Q: The target is a DUF4440 domain-containing protein from Bacillaceae: MDEQLQVKETILQLERSLLEDDTRLSTDAVGNLLTEDFLEHGSSGQSFSKVDIVTNGLDSVDLNIRDFDVRILSEDTVLATFRTCDAASGREQLRSSIWRYQPGGWRMLFHQGTPAE

The starting minibinder is: SLEANDEFAGETIEEAFRRFLRELRRLIAKLVAAIRNGSSRAEVLLRARNVVQHTKLYIKRMAKRLQ

Backbone model:
């Protein structure tokens, strides 16, 4: 089995889970998928920590993933790149995430969104 | 994919309310479908929890905007 393909499928499912209502609307579920030092650079130019994400909560969204790919950076670190499309508005964003393997599984270390057009 | 509420930071109060309603309708549709399809008790309760949590988060955000 291609290691790249196995990692790609695993990380894709985790990225999809972070778009699902069941995860986004559960503070515990979101927190369990983030490293303690998680950082997001938002598309507005603001940054957010794990504490910010958990404290503020995540809105329900209806986004589809396209062009998903991964790059294995090390045995415990993966870069994911993809595009999301908002089903209602058609707005697209380019996204990158860094995932770190830790005891208990993969957790997101970093996320950045950039408006696409 | 993780997205802080940052993506919607520039919305007017009316735009935020319309988006809230759109997503609420989608969540309610999933709850109704689960009931109609005879889904498990756990599935139905999860769909109901999503409706409640979505509403709570909206109220919290709006309360902060009105301070």
């Amino acid at each position: 089995m291609d290691e790249q393909l196995q990692v790609k499928e695993t990380i894709l499912q985790l990225e999809r889970s972070l778009l699902e209502d069941d995860t986004r609307l559960s503070t515990d579920a979101v927190g369990n998928l983030l490293t303690e030092d998680f950082l997001e650079h938002g598309s507005s130019g603001q940054s957010f920590s794990k504490v910010d994400i958990v404290t503020n909560g995540l809105d329900s969204v209806d986004l589809n993933i396209r062009d998903f790919d991964v790059r294995i950076l090390s045995e415990d670190t993966v870069l994911a790149t993809f595009r999301t499309c908002d089903a209602a508005s058609g707005r697209e964003q380019l996204r990158s995430s860094i995932w770190r393997y830790q005891p208990g599984g993969w957790r997101m270390l970093f996320h950045q969104g950039t408006p696409a057009e | 994919s993780l997205e802080a509420n940052d993506e919607f930071a520039g919305e007017t109060i009316e735009e935020a309310f319309r988006r809230f309603l759109r997503e609420l309708r989608r969540l309610i549709a999933k709850l109704v479908a689960a009931i109609r399809n005879g889904s498990s008790r756990a599935e139905v309760l999860l769909r109901a929890r999503n409706v409640v949590q979505h509403t709570k988060l909206y109220i919290k955000r709006m309360a902060k905007r009105l301070q």

A: All structures and binding outcomes here are computational predictions, and none has been measured.

Q: With the starting design as the reference, take glycine in place of the binder's Ser1 and tyrosine in place of Glu7: keep or toss, binding-wise?

A: Either. Predicted binding is about the same, so the reference stays. Gly1 makes backbone hydrogen bonds to target Glu15, while Tyr7 gives up a salt bridge with target Arg95. The gain and loss may cancel.

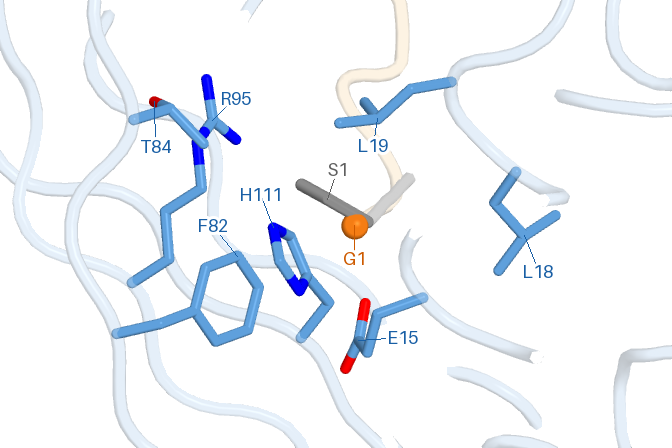
Glycine in place of Ser1 near target Glu15, Leu19 and Arg95, with the old side chain gray, the new residue orange and target residues blue. These views use one predicted model apiece and draw its polar contacts as dashes; only those that persist from model to model count as bonds in the text.

Q: Would a mutant with arginine in place of Leu27 and histidine in place of Arg61 bind less well than the reference?

A: Yes, less well in the prediction. Arg27 pairs with target Asp21 but loses leucine's packing against target Leu25, and binder Arg26 loses its own bridge to Asp21, suggesting competition. His61 reduces a salt bridge with target Asp59 to a hydrogen bond.

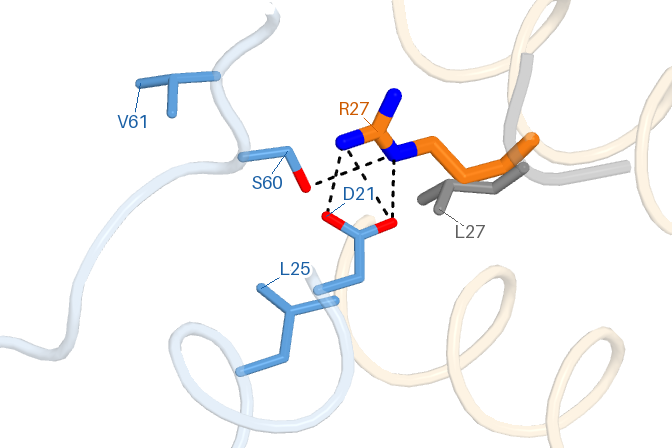
Arginine in place of Leu27, with target Asp21, Leu25 and Ser60.

Q: Is binding worse or better with methionine in place of Arg22 and arginine in place of Lys30?

A: Worse, as computed. Both sit in the second helix, where Met22 still rests against target Ala88 and Arg30 still pairs with target Asp21. The contacts don't explain the decline.

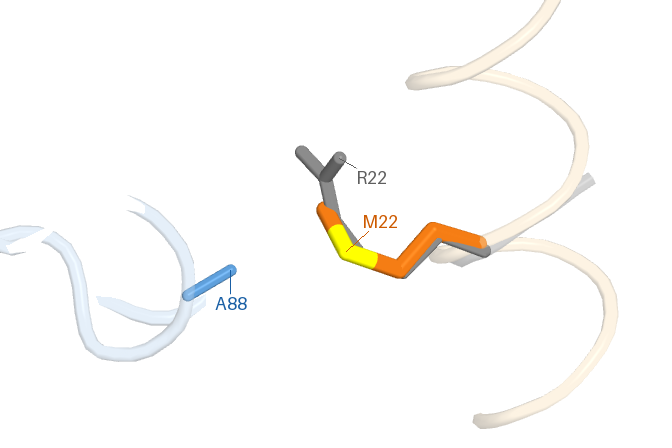
Methionine in place of Arg22, beside target Ala88.

Q: Leucine in place of Arg26 and isoleucine in place of Gln53: keep or toss?

A: Toss; predicted binding worsens greatly. Arg26 normally bonds to target Asp21, Ser60 and Val61, while Gln53 lies against target Leu25. Leucine cannot supply those polar bonds, a plausible cause, but the mutant's placement is too uncertain to read new contacts.

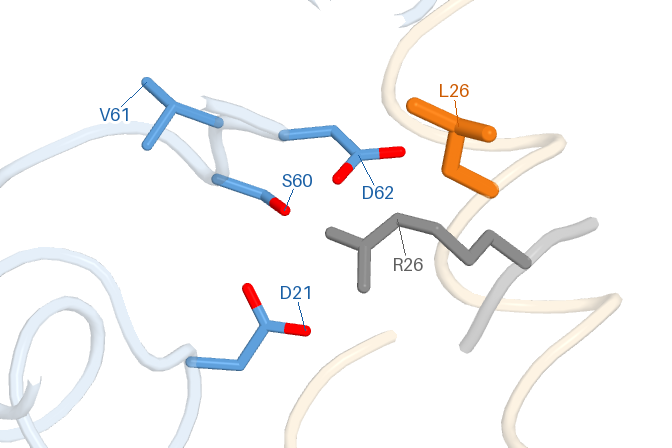
Leucine in place of Arg26, with target Asp21, Ser60 and Val61.

Q: Would arginine in place of Glu7 and valine in place of Arg61 weaken binding?

A: Yes, it is expected to be weaker. Position 7 switches its salt bridge from target Arg95 to target Asp59, while Val61 loses the bridge to that same aspartate. The new pairing apparently fails to compensate.

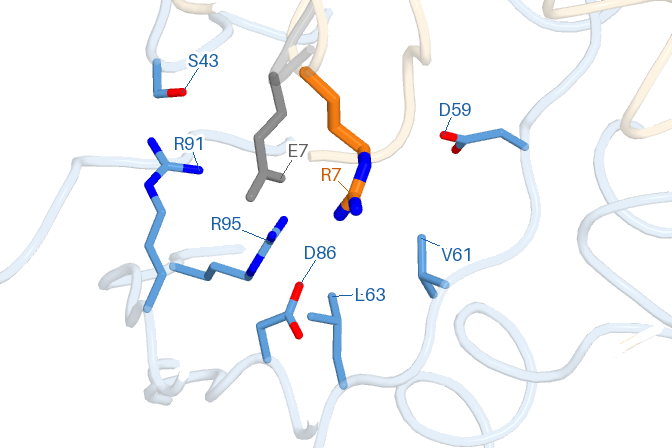
Arginine in place of Glu7, with target Asp59, Val61 and Arg95.

Q: Is binding worse or better with phenylalanine in place of Leu2 and histidine in place of Leu46?

A: Worse, by prediction. On the opening loop, Phe2 occupies leucine's hydrophobic pocket, lined by target Phe38, Ile53 and Leu58. His46, in the third helix, adds a hydrogen bond to target Asp22. Binder Arg49 loses a bond to target Leu25, but the contacts offer no clear cause.

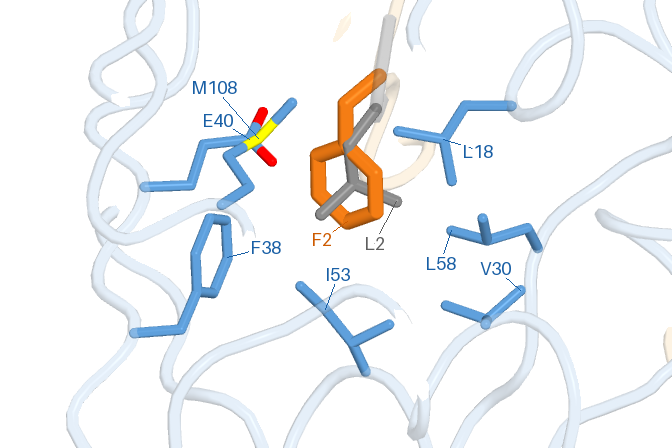
Phenylalanine in place of Leu2, among target Phe38, Ile53 and Leu58.

Q: Tyrosine in place of Glu23 and glutamine in place of Arg49: keep or toss?

A: Toss; modelled binding is far worse. In the reference, Glu23 only grazes the target loop from Ser60 to Asp62, and Arg49 hydrogen-bonds to the backbone of target Leu25. The mutant cannot be placed reliably, so the cause stays open.

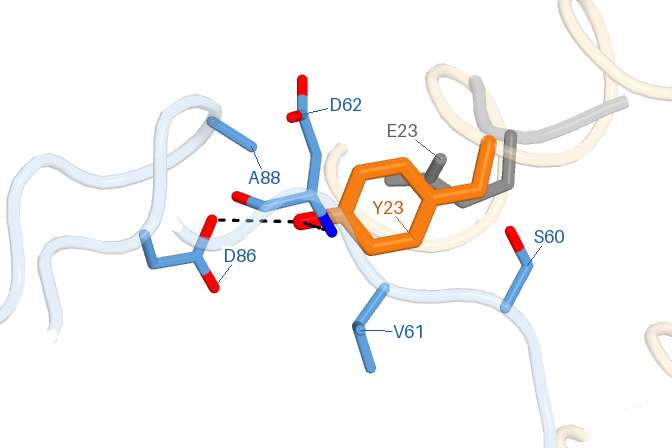
Tyrosine in place of Glu23, with target Ser60, Val61 and Asp62.

Q: Would a mutant with histidine in place of Asn50 and asparagine in place of Leu57 bind less well?

A: No, it is predicted to bind better, and it becomes the reference. His50 retains asparagine's contacts with target Asp22 and Leu25 and spreads its packing to target Asp21. Where Leu57 made little contact, Asn57 meets target Gly57 and hydrogen-bonds to the backbone of target Leu58. Exposed backbone probably suits an amide, though either third-helix mutation could drive the gain.

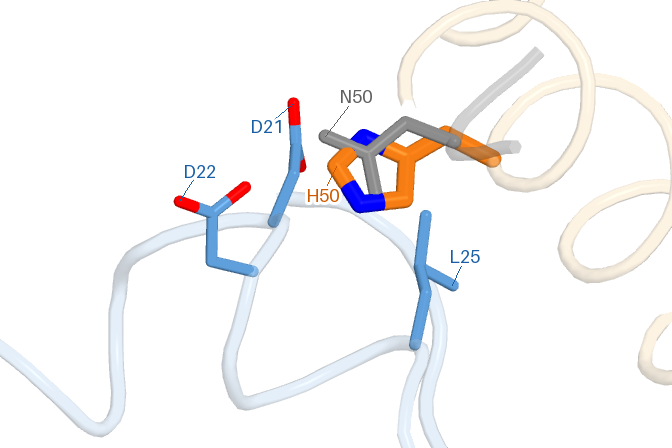
Histidine in place of Asn50, with target Asp21, Asp22 and Leu25.

Q: Is binding worse or better with methionine in place of Leu2 and phenylalanine in place of His54?

A: Worse, in the prediction. Met2 stays in the pocket but loses backbone bonds to target Arg95 and His111. Phe54 preserves histidine's packing, yet its ring cannot hydrogen-bond to the backbone of target Ser60. Either loss may matter.

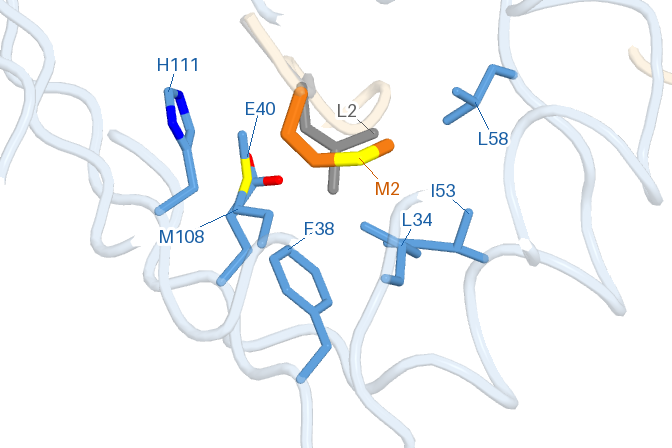
Methionine in place of Leu2, among target Phe38, Leu58 and His111.

Q: Glutamine in place of Glu7 and arginine in place of Phe8: keep or toss?

A: Either. Computed binding is essentially unaffected, and the reference stands. Neither old residue steadily engages the target in this reference. Gln7 adds a backbone bond to target Ser44, and Arg8 pairs with target Asp86, perhaps offset by repulsion from target Arg91.

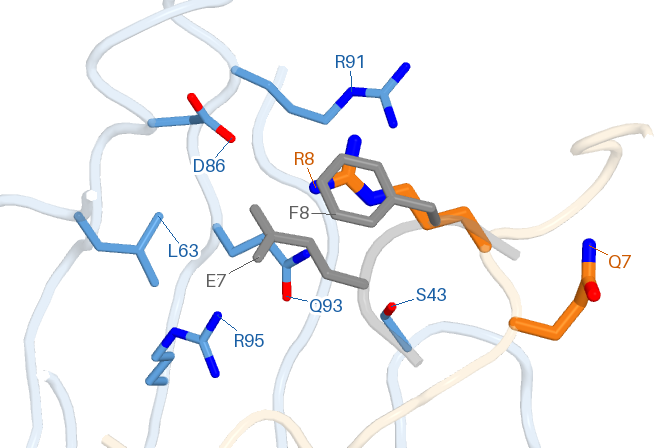
Glutamine in place of Glu7 and arginine in place of Phe8, with target Asp86 and Arg91.

Q: Would aspartate in place of Glu7 and asparagine in place of Phe8 make it bind less well?

A: No, predicted binding improves, making this the new reference. Asp7 forms a salt bridge with target Arg95 and lies against target Gln93, while Asn8 hydrogen-bonds to target Arg91. An acid and a neutral amide on the first helix seem to suit this arginine-rich patch.

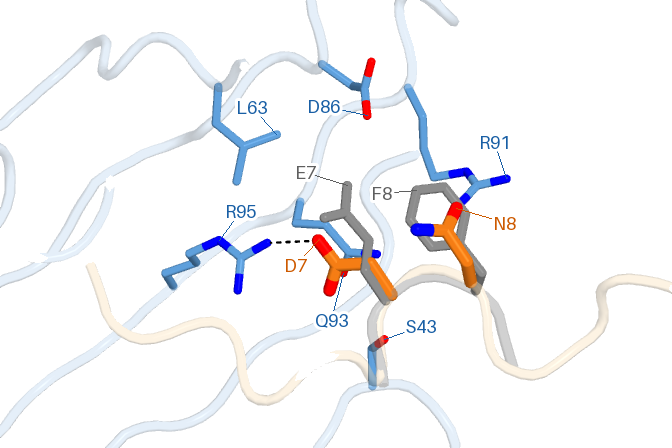
Aspartate in place of Glu7 and asparagine in place of Phe8, with target Arg91, Gln93 and Arg95.

Q: Is binding worse or better with leucine in place of both Arg61 and Lys64?

A: Worse, as modelled. Position 61 loses its salt bridge with target Asp59, and position 64 its hydrogen bond to target Asn56. Leucine can replace neither, so this end of the third helix likely needs polar groups.

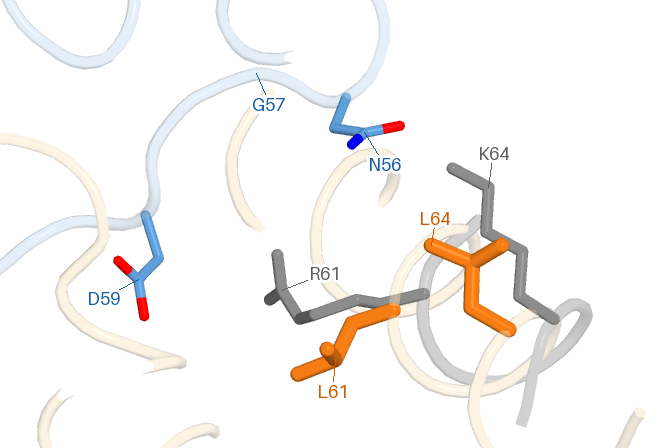
Leucine in place of Arg61 and Lys64, with target Asn56 and Asp59.

Q: Alanine in place of Asp6 and glutamate in place of Gln53: keep or toss?

A: Either. Expected binding hardly changes, so the reference is retained. Ala6 still touches target Phe48 but loses hydrogen bonds to target Ser43 and Ser44, and Glu53 remains against target Leu25. New salt bridges elsewhere, including binder Arg22 with target Asp86, may compensate.

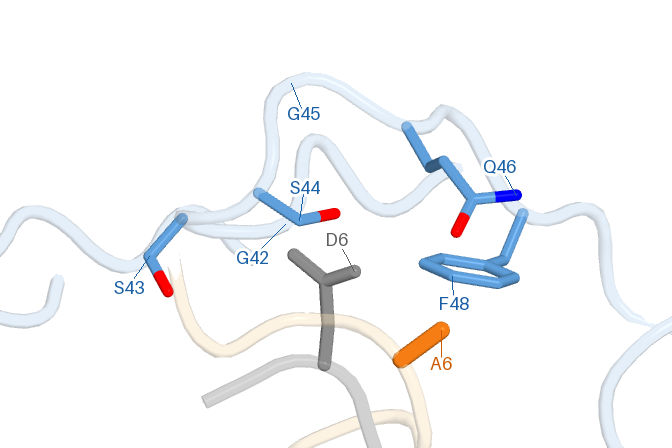
Alanine in place of Asp6, with target Ser43, Ser44 and Phe48.

Q: Would a mutant with asparagine in place of Glu3 and alanine in place of Asn5 bind less well?

A: No, it is computed to bind better and takes over as the reference. Position 3 gives up a salt bridge with target Arg24, and position 5 its bonds to the backbone of target Gly57 and Asp59. The benefit may be indirect: the opening loop finds new partners, with binder Ser1 bonding to target Glu40 and Arg95.

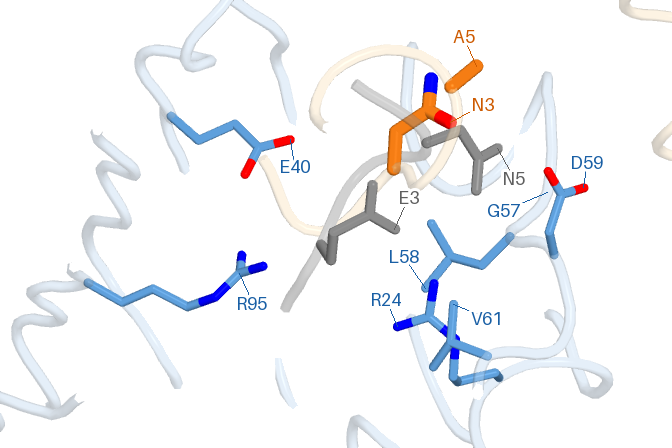
Asparagine in place of Glu3 and alanine in place of Asn5, with target Arg24, Glu40 and Asp59.

Q: Is binding worse or better with asparagine in place of Asp6 and threonine in place of Glu23?

A: Far worse, by prediction. The binder shifts, and its Asp7 takes over bonds to target Ser43 and Ser44 from position 6. Thr23 loses glutamate's packing against target Ser60 and Val61. Since the Ala6 mutant holds up, losing the Asp6 bonds is unlikely to be the whole explanation.

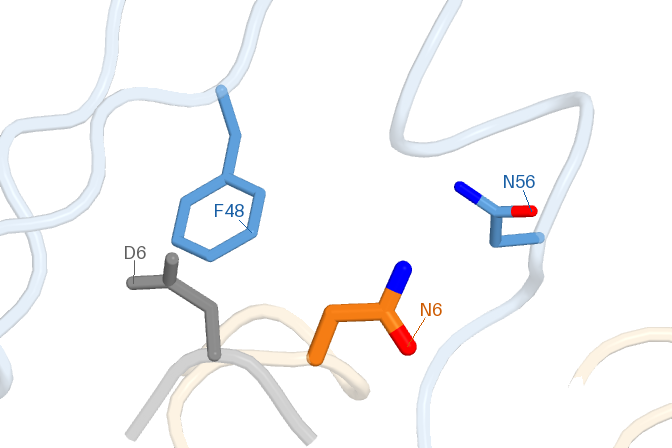
Asparagine in place of Asp6, with target Phe48 and Asn56 and the old binder overlaid on the new pose.

Q: Arginine in place of Tyr58 and glutamate in place of Arg61: keep or toss?

A: Toss; computed binding worsens. Tyr58 only brushes the target, and neither new residue makes lasting contact. Glu61 forfeits arginine's bonds to target Gly57 and Asp59, consistent with that aspartate favoring a positive partner.

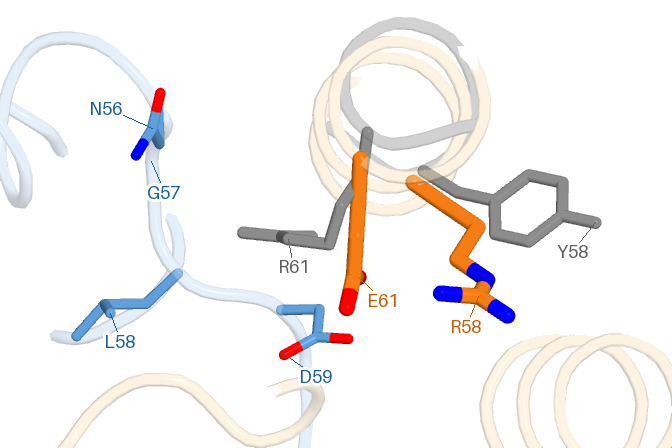
Arginine in place of Tyr58 and glutamate in place of Arg61, with target Gly57 and Asp59.

Q: Would leucine in place of Asp6 and glutamate in place of Lys30 make it bind less well?

A: Yes, far less well, as modelled. Leu6 leaves target Ser43, Ser44 and Phe48 for target Leu58 and Asp59. Glu30 puts a negative charge beside target Asp21, where lysine forms a salt bridge. Displacement and repulsion may both contribute.

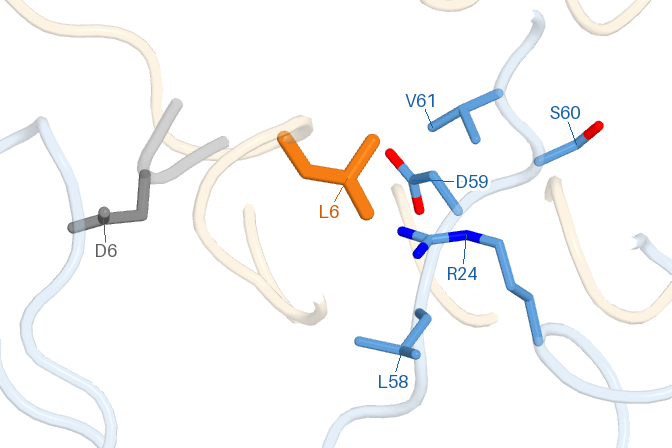
Leucine in place of Asp6, with target Leu58 and Asp59 and the old binder overlaid on the new pose.

Q: Is binding worse or better with glutamate in place of Arg19 and phenylalanine in place of His54?

A: Much worse, in the prediction. Position 19 trades its salt bridge with target Asp59 for one with target Arg91, and Phe54 again lacks the bond to target Ser60. Both Phe54 mutants decline, which suggests that bond matters without isolating it.

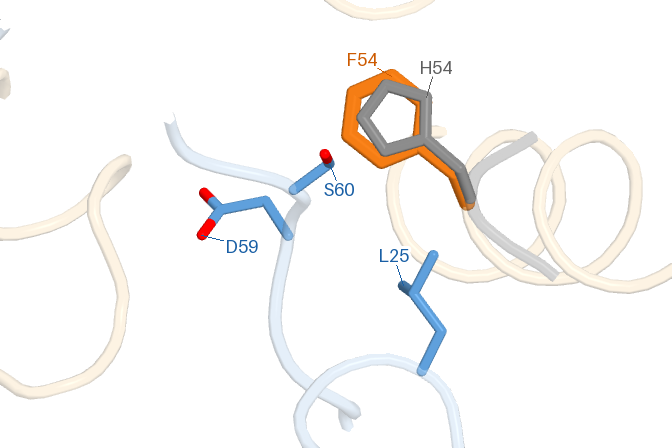
Phenylalanine in place of His54, with target Leu25, Asp59 and Ser60.

Q: Tyrosine in place of Asn8 and leucine in place of Glu23: keep or toss?

A: Toss; predicted binding worsens. Tyr8 hydrogen-bonds to target Asp86 instead of target Arg91, while Leu23 packs much as glutamate does. Binder Leu2 loses packing against target Glu40, Leu58 and His111, so the cost may arise in the pocket.

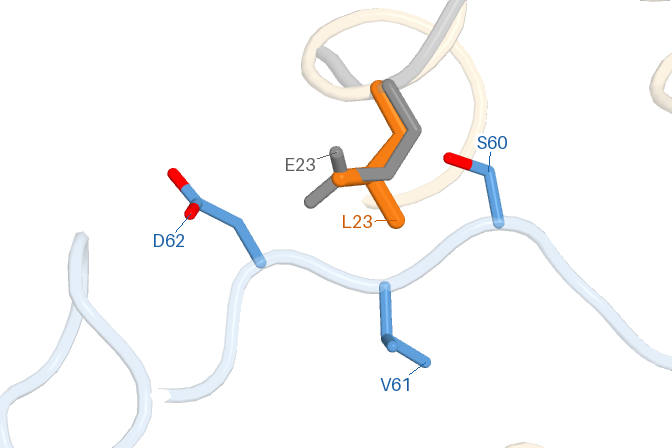
Leucine in place of Glu23, with target Ser60, Val61 and Asp62.

Q: Which design is best overall?

A: The current reference, predicted to bind far better than the start. It carries Asn3, Ala5, Asp7, Asn8, His50 and Asn57: SLNAADDNAGETIEEAFRRFLRELRRLIAKLVAAIRNGSSRAEVLLRARHVVQHTKNYIKRMAKRLQ

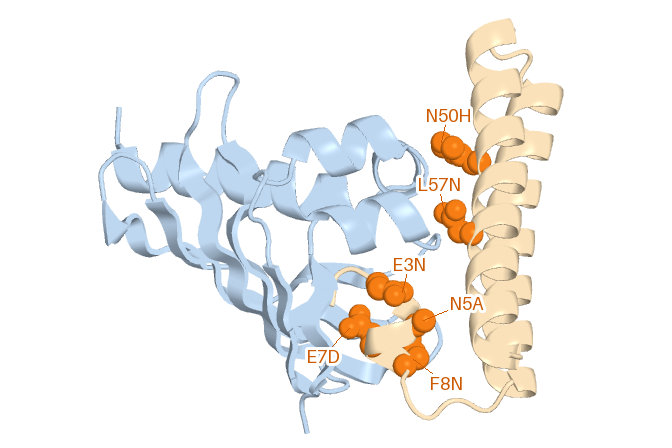
The final complex, with the target pale blue, the binder pale orange and side chains changed from the start as orange spheres.

Q: What does this target want from a binder?

A: Because the mutations come in pairs, individual preferences are inferences. Near the binder's beginning, the predictions favor Leu2 in the hydrophobic pocket around target Phe38 and Leu58, followed by the neutral Asn3 and small Ala5. Asp6 bonds to target Ser43 and Ser44, though alanine appears tolerable. Acidic Asp7 and polar Asn8 complement target Arg95 and Arg91.

On the second and third helices, they favor positive side chains facing acids: Arg26 and Lys30 at target Asp21, Arg47 at target Asp22, and Arg19 and Arg61 at target Asp59. Binder Leu27 covers target Leu25, while binder His50, His54 and Asn57 combine packing with hydrogen bonds, to target Asp22 and the backbone of target Ser60 and Leu58 respectively.

The predictions disfavor mutants that remove or reverse the positive charge at binder positions 19, 26, 30 or 61, put phenylalanine or methionine in place of Leu2, replace Glu23, or exchange His54 for a ring that cannot make its hydrogen bond.